# Side-chain edits in a nanobody designed against a Pseudonocardia A/B barrel protein

The target was a stress-response A/B barrel domain-containing protein from Pseudonocardia, possibly a single domain of the full protein.

Target sequence: MLSHTVLFRLRRPFDDEQRAEFVAALRTFAAEAPLTAGPMTVTVNLGVRDPANARFADAALSATFTDAETFTSYLKHPRHQVLATEVLEPACASWLSLQAEVS

The modelled site was mostly helical. It comprised target residues Q18, E21, F22 and A25, a second helical stretch from P78 to A91, and the loop residues R11 and F14.

Starting nanobody: QVQLVESGGGLVRPGGSLRLSCAASGSTSGISNMGWYRQAPGKQRELVARIYPRFPPEYADSVKGRFTISRDNAKNAVYLQMNSLKPEDTAVYYCNARVYTGGIYDYWGQGTQVTVSS

Predicted starting complex, target first:
């Protein structure tokens, strides 16, 4: 099993409505995410620490895939590419992605 | 399958204004977003502005507050209003359309020259 986590940092400035639009788009994608081995979850930074600091993410996606081959297919999937071009590219200043083995 | 036609370039004095237009034709239903890039002699092509359906436009720092990108969805056209022009804005300006059709594809216009000179 492969665990996939992506931390997103939004462009600045983004107001509350623009942030809500981003989170809604992530949740819409996650609800029908392709090729996952279970649900994809969306989490949002609580704002406990200063979000202006570039070290802190604004939101995250988490999912599990059967293996690395399935994950590679997910990255190429049309719905993922639409997410990347219509949501991630326009809204994000940066992101960090991690793929890890799950026992 | 997307053709882009730019217009509106020319010679202008410092402090002047120009409005660039780009019309898209062909298989336009797959266009995700559109933008303007520029390339000055001896430099790499750089983003100037890009407009998105759901999120605010993106601008290069060097043009923020002076340039405005807009889109007419009915005409499949994108515009760049360029105010307070400076000599360093001199470049060939290219329209770009990013298209999703089972992959991500970039389409480019032929470019339009903008020259800002005394």
């Amino acid at each position: 099993m492969l665990s996939h986590t992506v931390l997103f940092r939004l462009r600045r400035p983004f107001d509350d409505e623009q942030r809500a639009e981003f989170v809604a788009a992530l949740r819409t994608f996650a609800a029908e995410a392709p090729l996952t081995a279970g649900p994809m979850t969306v989490t949002v930074n609580l704002g406990v620490r200063d979000p202006a600091n570039a070290r802190f993410a604004d939101a995250a996606l988490s999912a599990t895939f059967t293996d690395a081959e399935t994950f590679t297919s997910y990255l190429k999937h049309p719905r993922h590419q639409v997410l990347a071009t219509e949501v991630l590219e326009p809204a994000c200043a940066s992101w960090l992605s991690l793929q890890a083995e799950v026992s | 399958q997307v053709q882009l036609v730019e217009s509106g370039g020319g010679l202008v004095r410092p402090g002047g204004s120009l409005r660039l237009s780009c019309a898209a034709s062909g298989s336009t239903s797959g266009i995700s977003n559109m933008g303007w890039y520029r390339q000055a002699p001896g430099k790499q092509r750089e983003l100037v502005a890009r407009i998105y359906p759901r999120f605010p436009p993106e601008y290069a720092d060097s043009v923020k507050g002076r340039f405005t990108i807009s889109r007419d969805n009915a005409k499949n056209a994108v515009y760049l209003q360029m105010n307070s022009l400076k000599p360093e804005d001199t470049a060939v300006y290219y329209c770009n359309a990013r298209v999703y059709t089972g992959g991500i594809y970039d389409y480019w216009g032929q470019g339009t020259q903008v020259t800002v000179s005394s």

Residues are numbered sequentially along each chain, without an antibody numbering scheme. All structures and effects came from computational prediction, and none was measured in the laboratory. Each variant was built from and compared with the best design so far, called the reference.

## 1. Y52M

Y52M, in CDR2, was predicted to be severely damaging. Binder Y52 had rested on target P90, whereas the methionine variant could not be placed reliably on the target. Aromatic rings stack well against proline, and a flexible chain probably could not replace that flat surface.

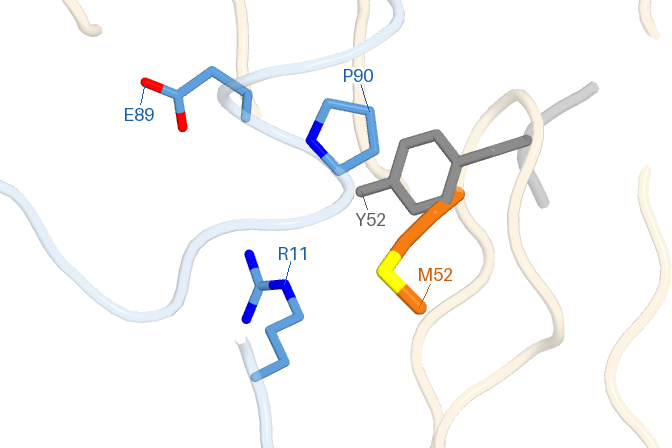
Y52M near target R11, E89 and P90, with the old side chain in gray, the new one in orange and target residues in blue. Each close-up shows one of several predicted models, with close polar atoms joined by dashes; only those that persist from model to model count as bonds in the text.

## 2. S32L/R98Q

With S32L/R98Q, in CDR1 and CDR3 respectively, computed binding went down sharply. Binder S32 had only grazed target T85 and E86, while R98 had formed a salt bridge with target E89. The variant had no dependable binding mode. Losing the charge pair was a plausible cause, although this comparison alone could not separate the edits.

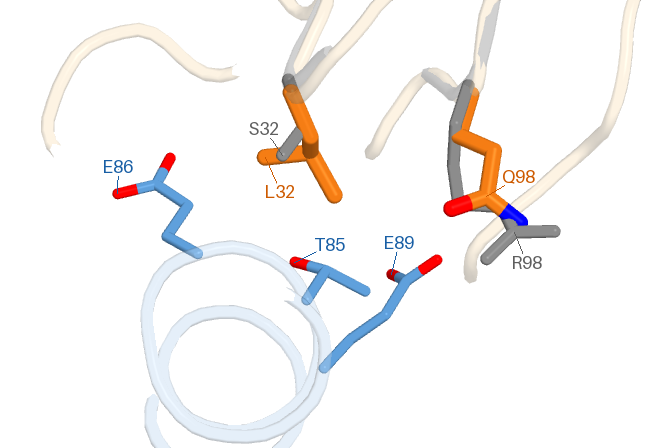
S32L/R98Q laid onto the reference pose, with target T85, E86 and E89.

## 3. F55Y

F55Y, in CDR2, gave a far poorer predicted binder. The binder's F55 had nestled among target F14, E21, F22, V87, P90 and A91, but no convincing complex emerged with tyrosine. This largely nonpolar pocket may have lacked the room or a hydrogen-bond partner for the added hydroxyl.

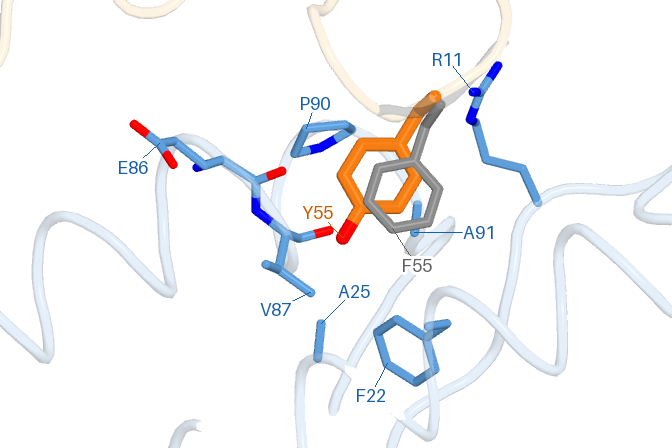
F55Y laid onto the reference pose, among target residues including F22, A25, V87 and P90.

## 4. F55E

The modelled interface deteriorated greatly with F55E. The phenylalanine had bridged both helical stretches of the site, and without it the binder's position was uncertain. Glutamate would remove the ring and bury a charge among hydrophobic side chains, a likely explanation for the loss.

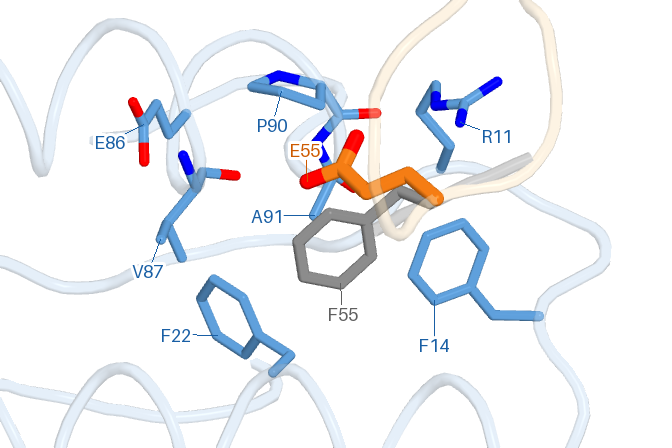
F55E superimposed on the reference pose, near target residues including F14, F22, V87 and P90.

## 5. R54N

R54N, in CDR2, was predicted to be highly damaging. Binder R54 had made a salt bridge with target E21, and the variant yielded no trustworthy placement. Asparagine is shorter and neutral, so it presumably offered neither the reach nor the charge for this pairing.

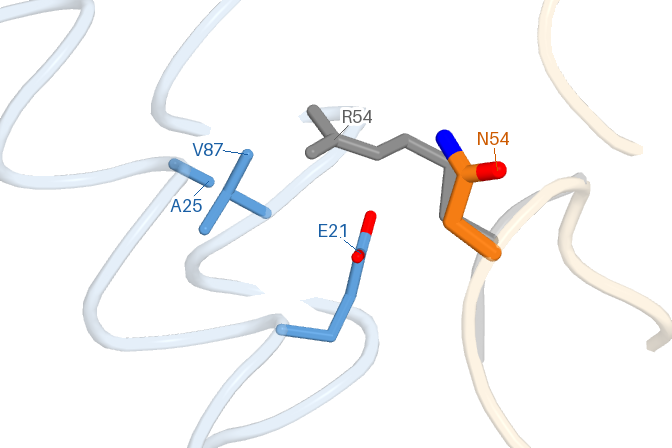
R54N laid onto the reference pose, with target E21, A25 and V87.

## 6. S32L

S32L alone improved the modelled interface. Where serine had scarcely reached target T85 and E86, leucine packed against them. Binder N33 also gained a hydrogen bond to the T85 backbone, although binder I104 lost its packing on T85. The larger side chain apparently filled a gap beside the helix, and the result pointed to R98Q as the harmful edit in variant 2. The S32L design became the reference.

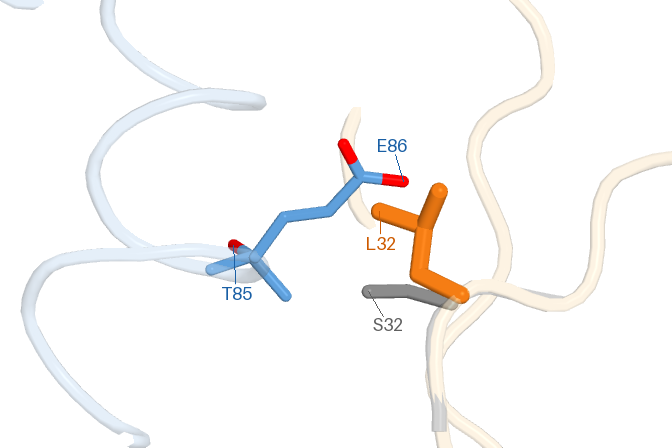
S32L beside target T85 and E86.

## 7. Y100L/I104V

Computed binding went up with the CDR3 pair Y100L/I104V. Binder Y100 had lain against target P78 and V82, and leucine retained the V82 contact. Binder I104 had packed against target Q81, whereas valine contacted Q81 and T85 and hydrogen-bonded to Q81 through its own backbone. Smaller side chains may have let the loop settle closer to the helix, but neither edit could be credited separately. Both were carried forward.

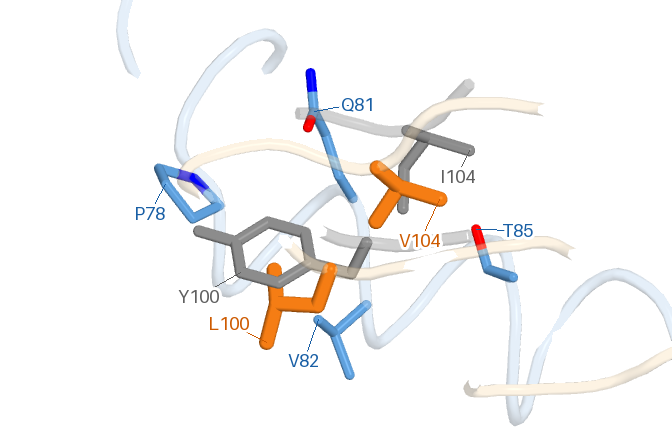
Y100L/I104V with target P78, Q81, V82 and T85.

## 8. E58L

E58L, in CDR2, was predicted to be advantageous. The glutamate had made only marginal contact with target R11 and E89, while leucine packed against R11, E89 and P90. Binder N33 and R98 gained hydrogen bonds to target T85, in place of packing for R98, and binder P53 came to rest on target E86. Leucine probably added useful nonpolar surface while removing a negative charge near E89. The edit joined the reference.

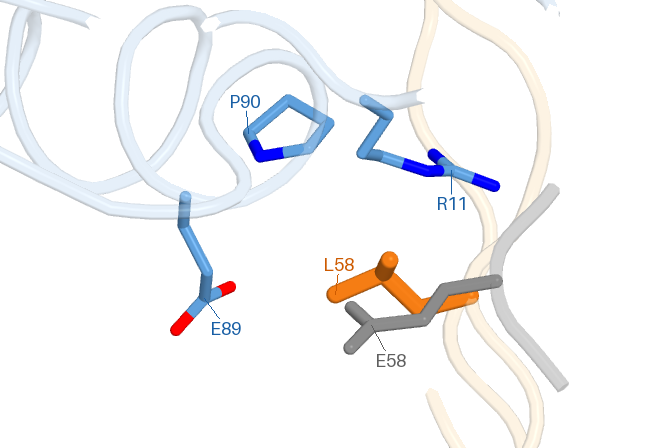
E58L beside target R11, E89 and P90.

## 9. Y52R

Y52R produced a much poorer predicted binder. In the reference, Y52 hydrogen-bonded to target E89 and packed against E89 and P90. With arginine, the complex could not be modelled with confidence, despite the nearby acidic partner. Together with Y52M, this suggested that a long, flexible side chain was no substitute for the ring.

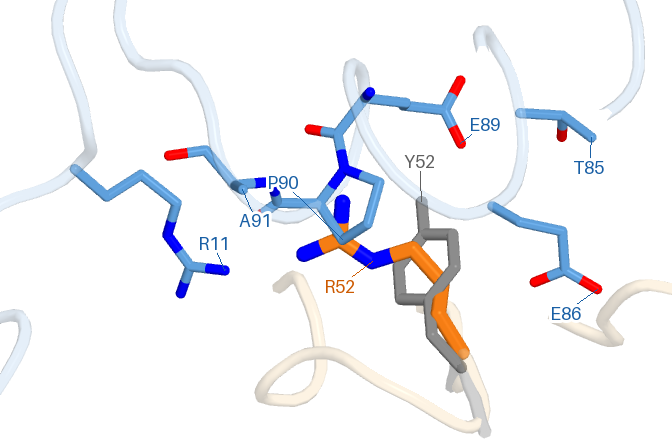
Y52R superimposed on the reference pose, near target residues including R11, E86, E89 and P90.

## 10. R54I

Computed binding went down steeply with R54I. The salt bridge to target E21 gave way to a glancing contact. Binder F55 and P56 also lost their packing on target F14, and the P56 backbone lost its hydrogen bond to target R11. Since polar and hydrophobic neutral replacements had both fared badly, the charge pair probably helped to hold CDR2 in place.

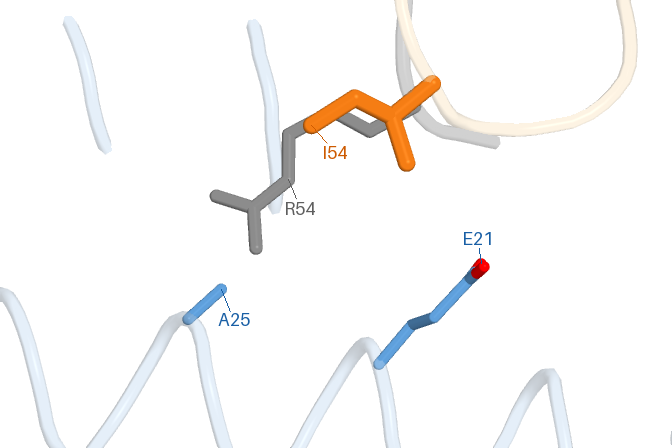
R54I beside target E21 and A25.

## 11. F55W

The modelled interface deteriorated with F55W. Tryptophan kept most of the pocket contacts and added a hydrogen bond to the backbone of target E86, but no longer packed against V87. Binder P56 and P57 lost their backbone hydrogen bonds to target R11, and P56 its packing on F14. The larger ring seemed to fit only by displacing the adjoining loop.

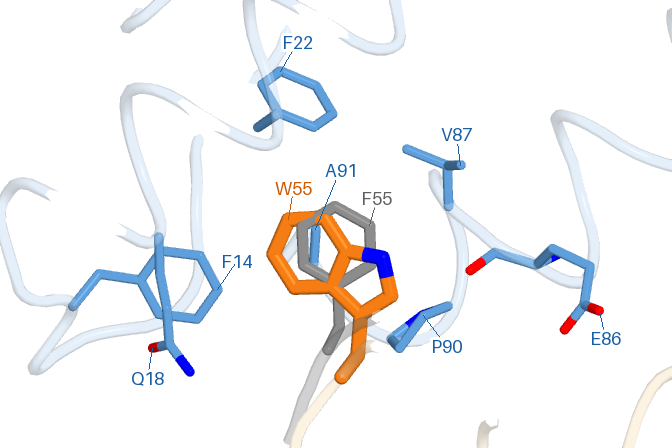
F55W among target residues including F14, F22, E86, V87 and P90.

## 12. L32F

L32F was predicted to be strongly damaging. Phenylalanine packed against target E86 as leucine had, but binder N33 lost its hydrogen bonding to target T85, and binder P53 its packing on E86. The rigid, bulkier ring may have pushed these neighbours away from the helix.

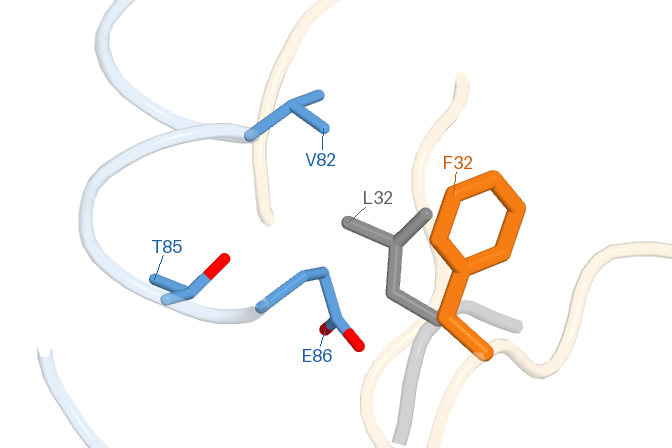
L32F with target V82, T85 and E86.

## 13. N33K

With N33K, in CDR1, the design was a far poorer predicted binder. Asparagine had hydrogen-bonded to the backbone and side chain of target T85. Lysine instead lay against T85 and formed a salt bridge with E89. Binder L32 and R98 gained packing along the helix, but R98 lost its hydrogen bond to T85, and binder P53 and L58 lost packing on target E86 and P90, respectively. The new charge pair apparently could not compensate for the disrupted network.

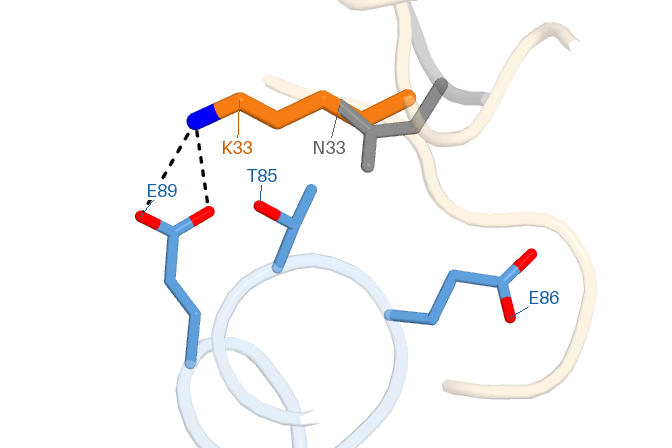
N33K beside target T85, E86 and E89.

## 14. L32V/P57L

The modelled interface deteriorated severely with L32V/P57L. Valine only brushed target E86, where leucine had packed. In CDR2, the P57 backbone had hydrogen-bonded to target R11, but L57 made no persistent contact. Binder R98 gained packing on target T85 and a salt bridge with E86, and binder L100 also reached E86. However, the binder lost the N33 hydrogen bonds to T85 and the P53 contact with E86. Shorter reach at position 32, a less rigid CDR2, or both could have been responsible.

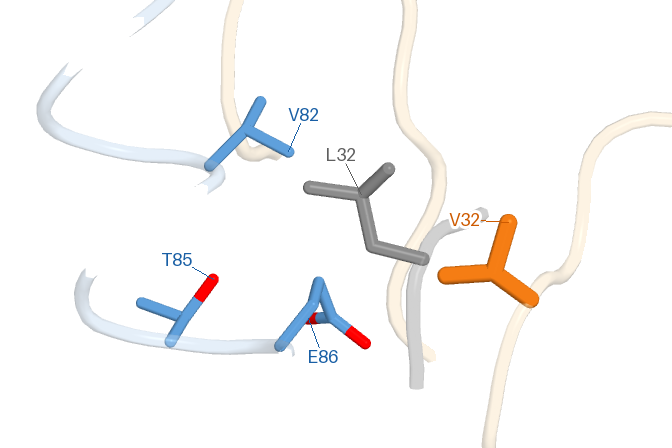
L32V with target V82, T85 and E86.

## 15. G103N

G103N, in CDR3, was predicted to be tolerated, with essentially no change. Glycine had skimmed target P78 and Q81, whereas asparagine packed against Q81 and hydrogen-bonded to it. Binder P53 lost its contact with target E86. A hydrogen bond at the rim may have offered little over one to water. The edit was not retained.

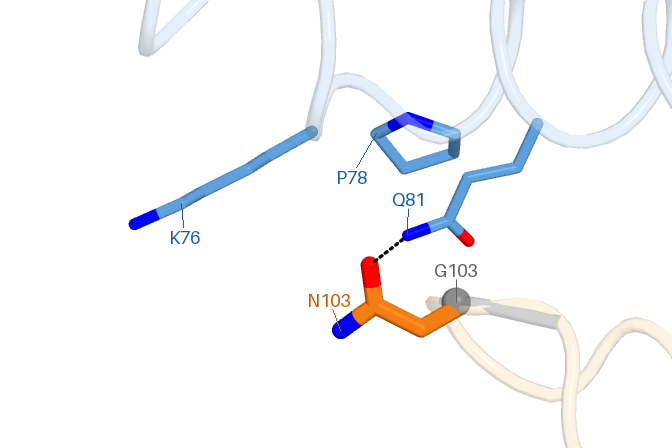
G103N near target K76, P78 and Q81.

## 16. L100A

Computed binding stayed about level with L100A. Leucine had packed against target V82, while alanine had no consistent partner, and binder P53 again lost its packing on target E86. These contacts therefore seemed to contribute little by themselves. The reference kept L100.

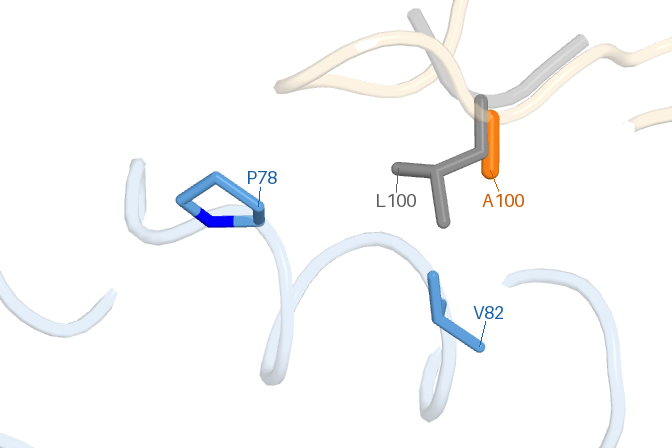
L100A near target P78 and V82.

## 17. L32H

L32H gave a poorer predicted binder. Histidine replaced packing on target E86 with a hydrogen bond, and binder R54 and L100 gained packing on target E21 and E86, respectively. As in the variants carrying phenylalanine or valine here, binder N33 lost its hydrogen bonds to target T85, and binder P53 its contact with E86. This recurring pattern suggested that leucine's shape best accommodated the neighbouring N33 interactions. The reference was unchanged.

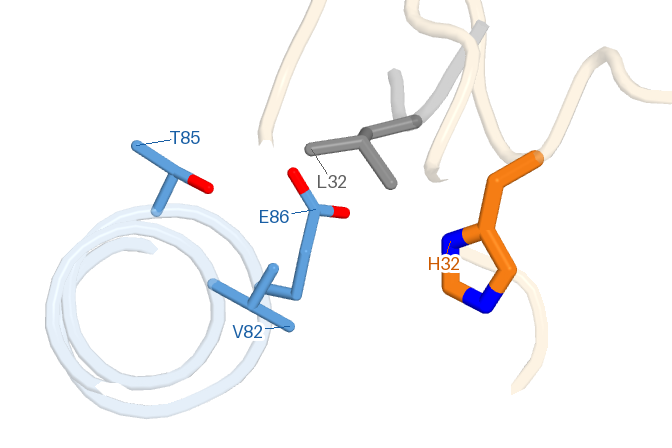
L32H with target V82, T85 and E86.

## The final design and the target's preferences

The best design was variant 8, which carried S32L/E58L/Y100L/I104V. It was a far better predicted binder than the starting nanobody, and its interface was modelled with confidence.

Final sequence: QVQLVESGGGLVRPGGSLRLSCAASGSTSGILNMGWYRQAPGKQRELVARIYPRFPPLYADSVKGRFTISRDNAKNAVYLQMNSLKPEDTAVYYCNARVLTGGVYDYWGQGTQVTVSS

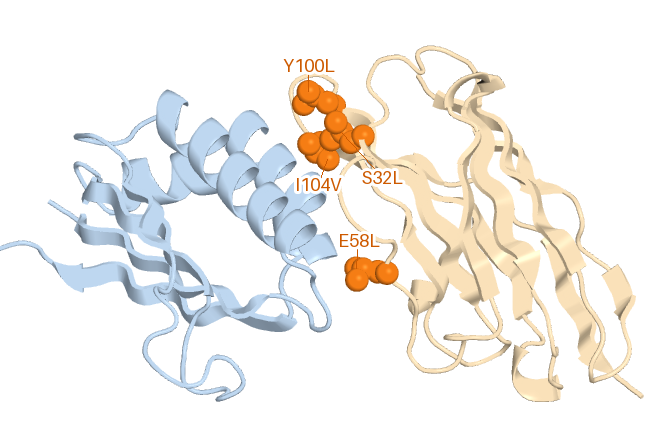
The whole final complex, with the target in pale blue, the binder in pale orange and side chains that differ from the start as orange spheres.

The predictions favored an interface anchored by CDR2: phenylalanine at binder position 55 in the pocket around target F14, F22, V87 and P90, tyrosine at 52 against target E89 and P90, and arginine at 54 opposite target E21. Along the target's T85 to E89 stretch, they favored asparagine at binder position 33 for hydrogen bonding to T85, and arginine at 98 for pairing with E89.

Leucines at binder positions 32 and 58 improved the modelled interface where polar residues had hardly made contact. Smaller aliphatic side chains at 100 and 104 were favored as a pair, while positions 100 and 103 showed some latitude. The predictions argued against a larger or more polar residue at 55, a flexible chain at 52, loss of the positive charge at 54 or 98, and a ring at 32. They also disfavored new contacts gained at the expense of the binder's existing hydrogen bonds to target R11 and T85.